# Substitutions in a nanobody designed against a DUF5071 protein

The target was a DUF5071 domain-containing protein from Bacteroidota.

Target sequence: MQPQLPKHKGDLEAIADLKNYSYEQVKPIVPELLTWLQDLNWPVAGPIALYLQSIAKHITDDIIAILRGQDEVWKYWLVLVFGTNATAPIDPKLLAEFKRIATQPTKAEIAEETQELALEVIKKTKT

Starting nanobody, numbered sequentially rather than by an antibody scheme: DVQLQASGGGSVQAGGSLRLSCVASQNVFDMGVMGWYRQVPGSQRERVALIFNFGTNYAGSVEGRFTISRDNAKNSIYLQMNNLKPEDSAVYYCRAGLRNAYWGQGTQVTVSS

Computed backbone of the complex, before any changes:
Amino acid sequence: MQPQLPKHKGDLEAIADLKNYSYEQVKPIVPELLTWLQDLNWPVAGPIALYLQSIAKHITDDIIAILRGQDEVWKYWLVLVFGTNATAPIDPKLLAEFKRIATQPTKAEIAEETQELALEVIKKTKT
Amino acid sequence: DVQLQASGGGSVQAGGSLRLSCVASQNVFDMGVMGWYRQVPGSQRERVALIFNFGTNYAGSVEGRFTISRDNAKNSIYLQMNNLKPEDSAVYYCRAGLRNAYWGQGTQVTVSS
Repeated sequence: MQPQLPKHKGDLEAIADLKNYSYEQVKPIVPELLTWLQDLNWPVAGPIALYLQSIAKHITDDIIAILRGQDEVWKYWLVLVFGTNATAPIDPKLLAEFKRIATQPTKAEIAEETQELALEVIKKTKT
Repeated sequence: DVQLQASGGGSVQAGGSLRLSCVASQNVFDMGVMGWYRQVPGSQRERVALIFNFGTNYAGSVEGRFTISRDNAKNSIYLQMNNLKPEDSAVYYCRAGLRNAYWGQGTQVTVSS
């Protein structure tokens, strides 16, 4: 059985088995899975976020690519999911990008308060 | 144009509890994040708690003592504040949205020792 992508924001059936797949099985669709985190109010977003948190160490480069992009709302959600609300130690490469947002934020990152989330990540990792 | 009205502030002794409410003039739950922020005069506004469809987030200083919740049918969010401390004294603001967020009028919380 192959992992599936949602067909729409409420397509919980398509992703019901997502938690049972390994990173190697979902690797080709990780960029598309990340697009479903553009709004964590979407019904599919929570389950997908929980799954992606479980494989976060494998998808660091995919996350960083978004954090360096121009979709400020998507960036906010990714800092929240993989940083502030992280469930496991954060990969050093990803932590470095959170440190960049915290200490050298863009104007948009300040305005969206994404910098504030990143500052909390840094605070938590010092302890 | 969305209007947010915060209420429930007041004066309480340390160790006490308060419950804040924020009602929106229309449905705001698909506008990104909702939450509570607070500000002490002379300081920057700080995040207290956020709520979204599958999660919440709390500032470390309030975790375990404060609980954010929402009622979609009433277009409202709430902040239950327990075991209040003098350092929790501030004007509390509710927020809805990202990018071009809407902010409520503040409600004063004063915690005396």

All structures and outcomes below were predicted by computation, not measured in an assay.

## 1. D30G/N57K/R99N

In the starting nanobody, the first template, Asp30 (CDR1) had no stable target contact. Asn57 (CDR2) lay against target Leu80 and hydrogen-bonded to Asn85, while the backbone of Arg99 (CDR3) bonded to target Glu112. The mutant was predicted to impair binding severely and could not be placed reliably. Losing the Asn57 hydrogen bond may have contributed, but no substitution was isolated.

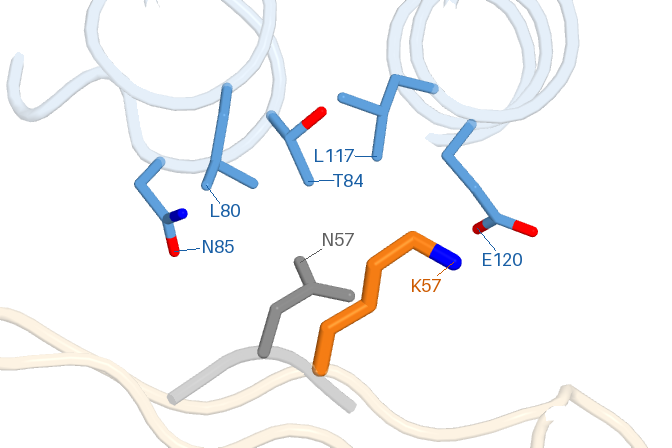
N57K near target Leu80 and Asn85, with the old side chain gray, the new one orange and target residues blue. The close-ups each come from a single predicted structure, whose polar contacts are dashed; the text goes by what most predictions agree on, which may be fewer bonds.

## 2. F29Y/N100D/A101I

The backbone of Phe29 (CDR1) hydrogen-bonded to target Asn41, whereas Asn100 and Ala101 (CDR3) had no consistent partners. Predicted binding was essentially unchanged, and the template was kept. Ile101 met target Glu113, Tyr29 only grazed Asn41, and Asp100 remained free. Elsewhere, contacts formed with target Trp77, Val73 and Asn41, while packing on Leu117 was lost. Gains and losses may have cancelled.

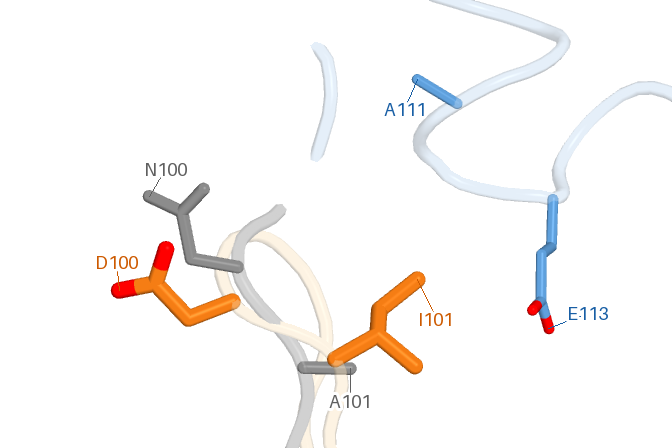
A101I and N100D beside target Ala111 and Glu113.

## 3. R99Y

Binder Arg99, whose backbone bonded to target Glu112, was replaced alone. The mutant was a poorer predicted binder, with no dependable pose. Tyrosine retains the backbone groups, so the side chain probably mattered: a flexible cation should suit this acidic stretch better than a neutral ring.

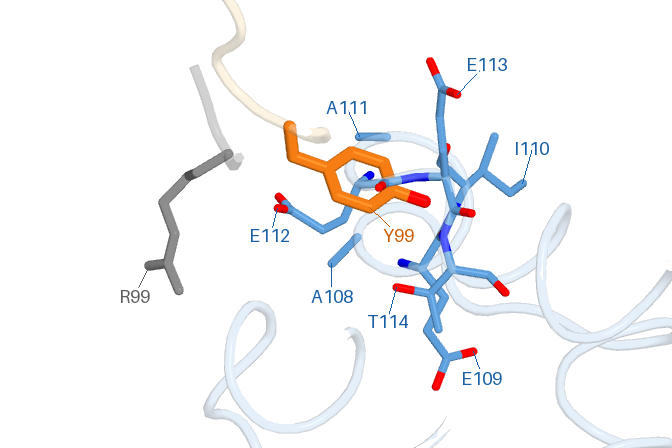
R99Y overlaid on the template pose, near target Glu109, Glu112 and Glu113.

## 4. G32R/F52I/R99Y

Gly32 (CDR1) and Arg99 bonded through their backbones to target Asn41 and Glu112, respectively, and Phe52 (CDR2) rested on target Trp77 and Leu80. This combination was a far poorer predicted binder, and its placement was uncertain. The loss exceeded that of R99Y alone, suggesting an added cost from crowding at position 32 or altered packing at 52.

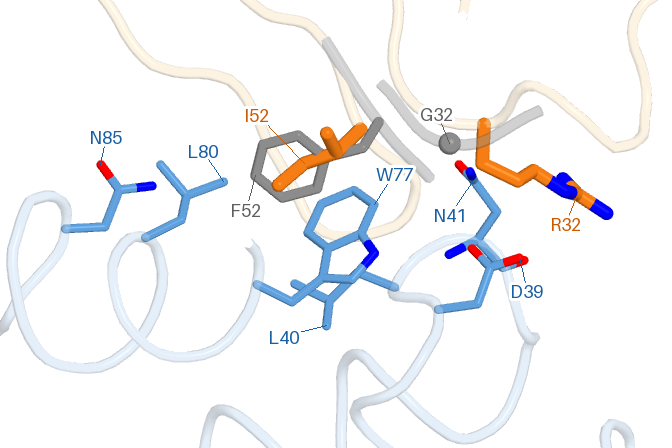
G32R and F52I overlaid on the template pose, near target Asn41, Trp77 and Leu80.

## 5. V33L

Val33 (CDR1) scarcely reached target Tyr76 and Trp77. The substitution was predicted to improve binding, and the mutant became the template. Leu33 packed against both rings, its extra carbon probably filling a hydrophobic gap. Binder Arg99 gained contact with target Val73 but lost its backbone bond to Glu112, and framework Tyr37 lost its hydrogen bond to target Glu113.

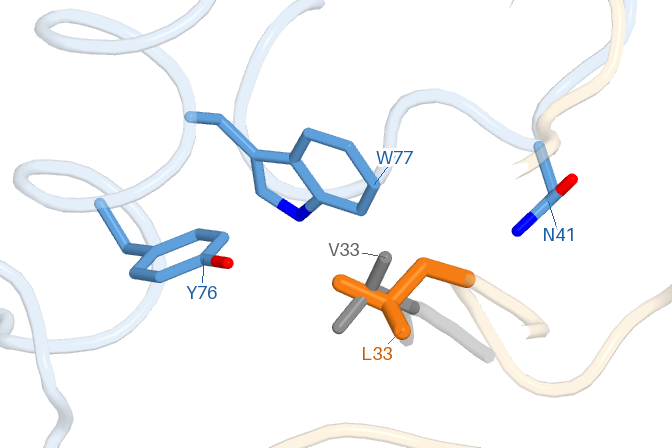
V33L beside target Tyr76 and Trp77.

## 6. F29S/F54E/R99K

Binder Phe29 now only brushed target Asn41, and Phe54 (CDR2) lay on target Leu40, Gly46 and Ala49. Arg99 touched target Val73 and formed a salt bridge with Glu112. The result was a poorer predicted binder whose contacts could not be assigned. A carboxylate in the nonpolar site of Phe54 was a plausible cause, although R99K may have shared the cost.

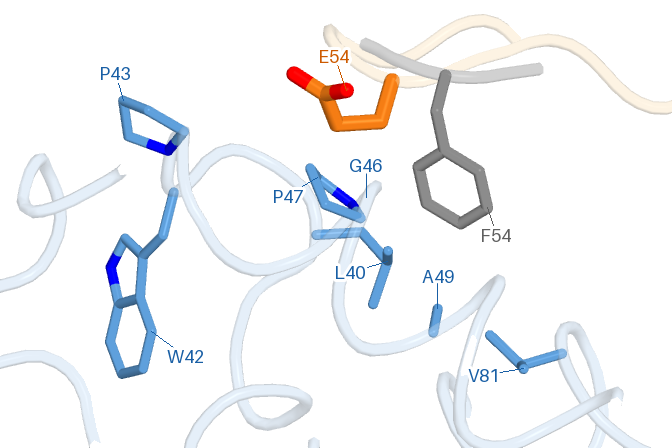
F54E near target Leu40, Gly46 and Ala49.

## 7. F29Y/F52M/L98A

Binder Phe29 grazed target Asn41, Phe52 contacted target Leu40 and Leu80, and Leu98 (CDR3) covered target Val73, Tyr76 and Trp77. Together, the substitutions were predicted to improve binding greatly and were carried forward.

The pose shifted, leaving Ala98 against target Leu40 and Trp77, Met52 on Leu80, and Tyr29 without a steady partner. Binder Gly32 and Leu33 gained backbone hydrogen bonds to target Asn41, and Leu33 reached Leu40. Binder Arg47, Asn53 and Gly60 lost polar links to target Glu116, Asn41 and Glu120, respectively. The smaller Ala98 may have let CDR1 settle against the target's Leu40–Asn41 loop, but it was not tested alone.

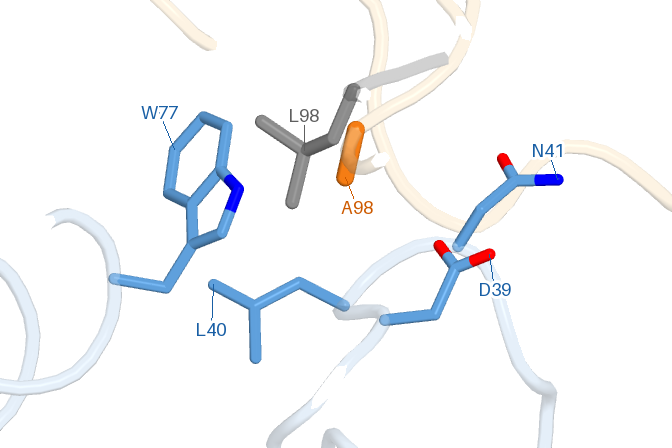
L98A near target Leu40 and Trp77, with the previous binder overlaid on the new pose.

## 8. G32Y/A98I/R99H

Binder Gly32 bonded to target Asn41, and Ala98 sat against target Leu40 and Trp77. Arg99 now lay along target Gln38, Asp39 and Val73, hydrogen-bonding to the Gln38 backbone and forming a salt bridge with Asp71. The mutant was a much poorer predicted binder and lacked a reliable pose. Enlarging the small residues probably caused crowding, and the short, mostly neutral histidine was unlikely to preserve the salt bridge.

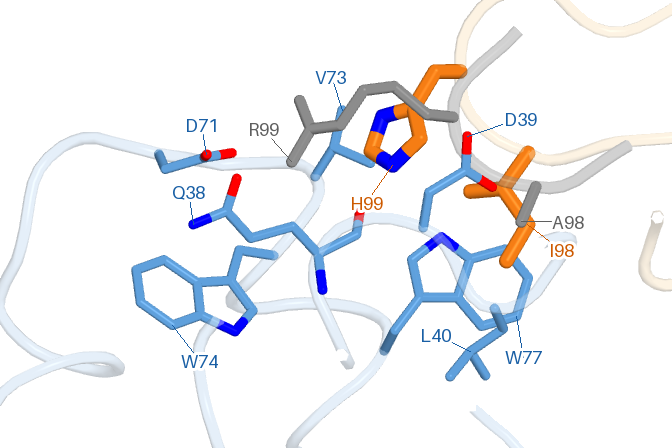
R99H and A98I overlaid on the template pose, near target Leu40, Asp71 and Trp77.

## 9. G97T/R99S

In CDR3, Gly97 lightly touched target Asn41, while Arg99 linked target Gln38 and Asp71. The pair was predicted to impair binding markedly, leaving the interface undefined. Serine has neither the reach nor the charge of arginine, and threonine may also have restricted the loop's conformation.

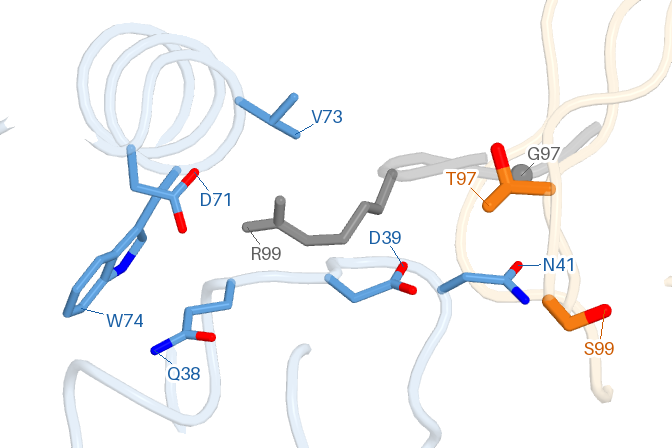
R99S and G97T overlaid on the template pose, near target Gln38, Asn41 and Asp71.

## 10. L50V/N53H/R99G

In CDR2, Leu50 contacted target Trp77 and Asn53 bonded to the backbone of target Pro43; in CDR3, Arg99 paired with target Asp71. A far poorer predicted binder resulted, with no trustworthy placement. Removal of the arginine side chain was a likely contributor, perhaps compounded by valine's shorter reach toward Trp77.

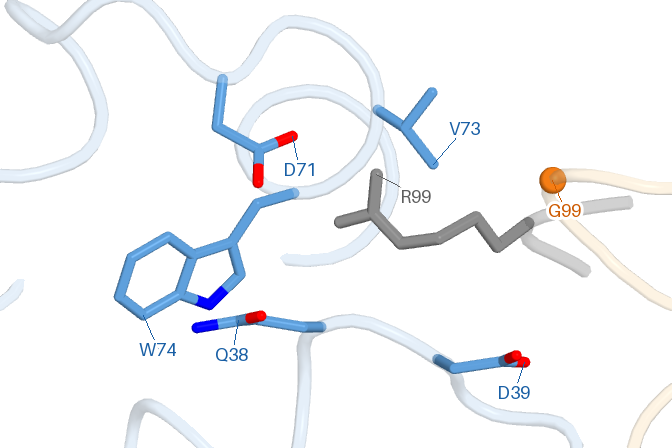
R99G overlaid on the template pose, near target Gln38, Asp71 and Val73.

## 11. N57Y/A98I/R99H

Binder Asn57 touched target Leu80 and hydrogen-bonded to Thr84 and Asn85. Ala98 adjoined target Leu40 and Trp77, and Arg99 engaged target Asp71. These substitutions were predicted to impair binding strongly, and no clear pose emerged. A98I/R99H, shared with mutant 8, may have sufficed, so the effect of tyrosine remained unknown.

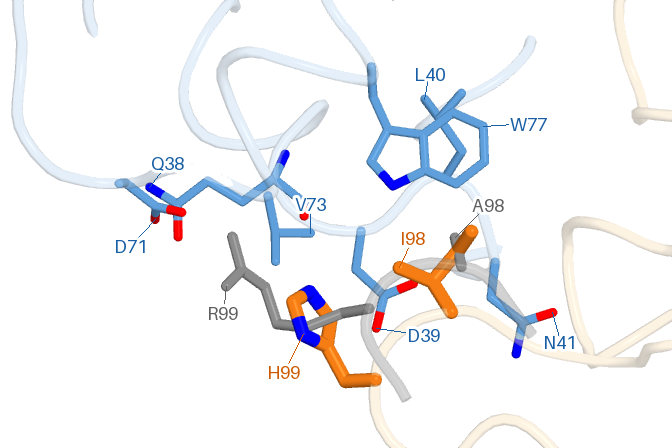
R99H and A98I overlaid on the template pose, near target Asn41, Asp71 and Trp77.

## 12. N53I/A98F/R99H

Binder Asn53 bonded to target Pro43, Ala98 met target Leu40 and Trp77, and Arg99 held its salt bridge to target Asp71. The mutant was a much poorer predicted binder, with uncertain contacts. Bulk at position 98 combined with loss of arginine again offered an explanation, and isoleucine could not replace the hydrogen bond of Asn53.

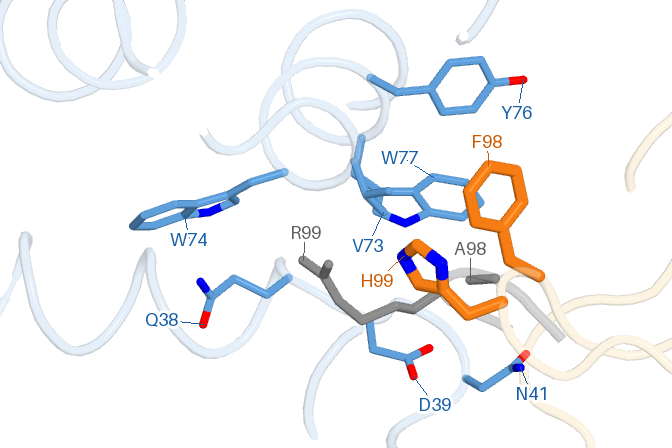
R99H and A98F near target Asp39, Val73 and Trp77.

## 13. V28I/N53S

Val28 (CDR1) had no persistent target contact, and binder Asn53 bonded to the backbone of target Pro43. This mutant was a better predicted binder and became the template. Ile28 stayed off the interface, while Ser53 gave up the hydrogen bond and merely skimmed target Gly46 and Pro47. The contacts did not explain the gain.

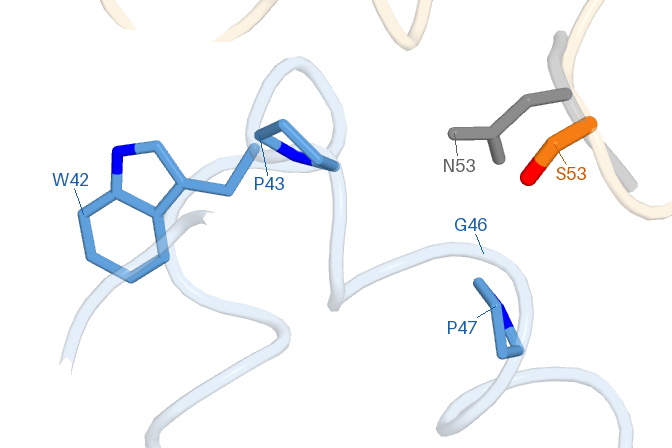
N53S near target Pro43, Gly46 and Pro47.

## 14. R99K

Binder Arg99 lay along target Gln38, Asp39 and Val73, hydrogen-bonded to Gln38 and Asp39, and paired with Asp71. Lysine was predicted to impair binding. It kept only the packing against Asp39, and binder Leu50 and Arg95 lost contact with target Trp77. Positive charge alone thus appeared insufficient, probably because arginine's flat guanidinium group can engage several partners at once.

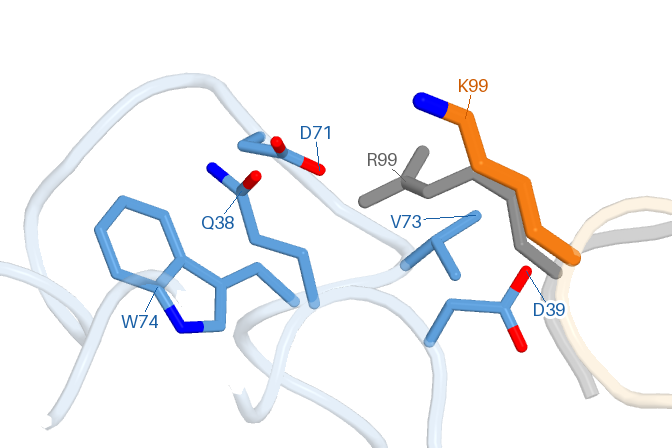
R99K near target Gln38, Asp39 and Asp71.

## 15. L33V/S53W/A98F

Binder Leu33 and Ala98 both contacted target Leu40 and Trp77, the Leu33 backbone bonded to target Asn41, and Ser53 skimmed target Gly46 and Pro47. The combination was a poorer predicted binder.

Val33 retained its partners, Trp53 lay on target Pro43 and bonded to the Asn41 and Trp42 backbones, and Phe98 covered target Val73, Tyr76 and Trp77. However, binder Gly32 lost its bond to the target Asn41 backbone, Arg99 its bond to Asp39, and Arg95 its contact with Trp77. The large rings may have gained contacts at the cost of a close backbone fit.

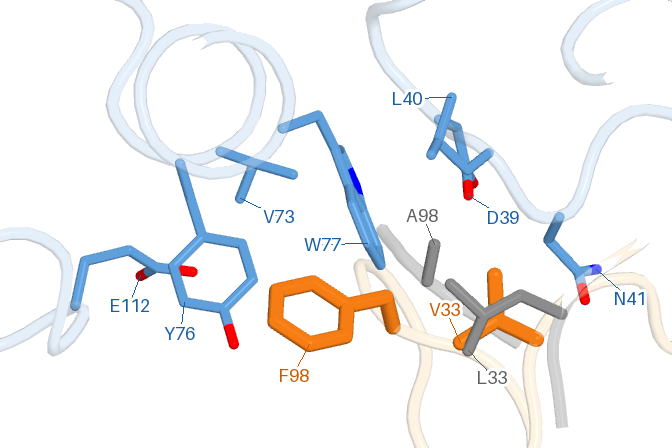
A98F and L33V near target Leu40, Tyr76 and Trp77.

## 16. L33W/N57R/A59V

Binder Leu33 engaged target Leu40, Asn41 and Trp77. In CDR2, Asn57 touched target Leu80 and bonded to Thr84 and Asn85, while Ala59 hardly reached target Glu120. The mutant was predicted to impair binding severely and had no credible pose. Tryptophan may have overfilled its site, and arginine was probably too long to reproduce the bonds of Asn57.

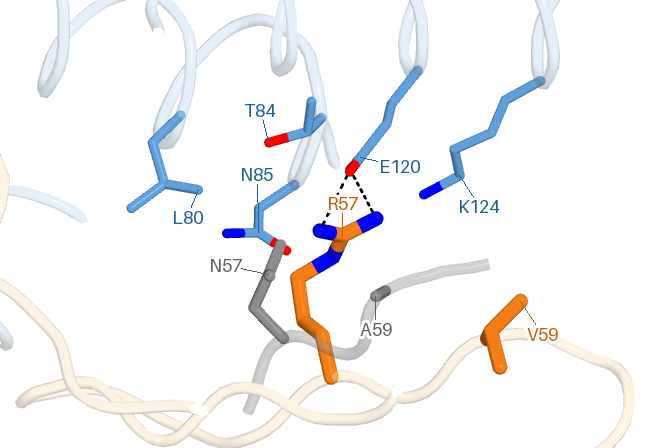
N57R and A59V near target Thr84, Asn85 and Glu120.

## Final design and target preferences

Mutant 13 was the best design and a far better predicted binder than the start, carrying V28I/F29Y/V33L/F52M/N53S/L98A.

Final sequence: DVQLQASGGGSVQAGGSLRLSCVASQNIYDMGLMGWYRQVPGSQRERVALIMSFGTNYAGSVEGRFTISRDNAKNSIYLQMNNLKPEDSAVYYCRAGARNAYWGQGTQVTVSS

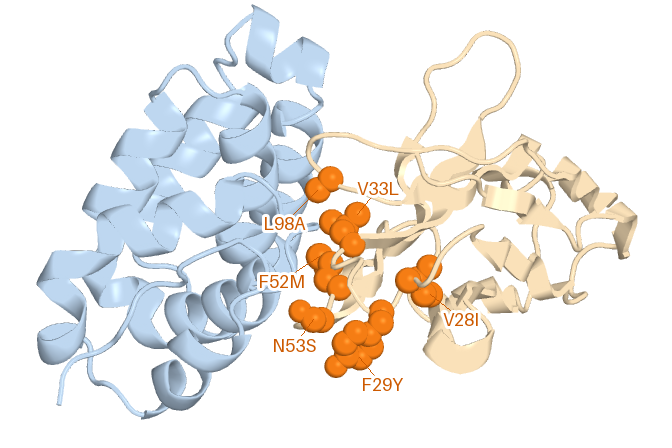
The final complex, with the target pale blue, the binder pale orange and side chains that differ from the start as orange spheres.

The predictions favored a fitted hydrophobic surface over target Leu40, Trp77 and Leu80. Binder Leu33, the only improvement isolated, supplied it together with Leu50, Met52, aromatic Phe54, Arg95 and a small Ala98. Polar anchors completed the interface: the backbones of binder Gly32 and Leu33 at target Asn41, the Thr56 backbone at target Asn85, Asn57 at target Thr84 and Asn85, and framework Arg47 at target Glu120. Position 99 favored arginine specifically, spanning target Gln38, Asp39 and Asp71.

The clearest change to avoid was replacing binder Arg99, since every mutant lacking it was a poorer predicted binder, even with lysine. On the weaker evidence of combined substitutions, the predictions also disfavored bulky residues at binder positions 32 and 98, tryptophan at 33, an acid at 54, and long or aromatic replacements for Asn57.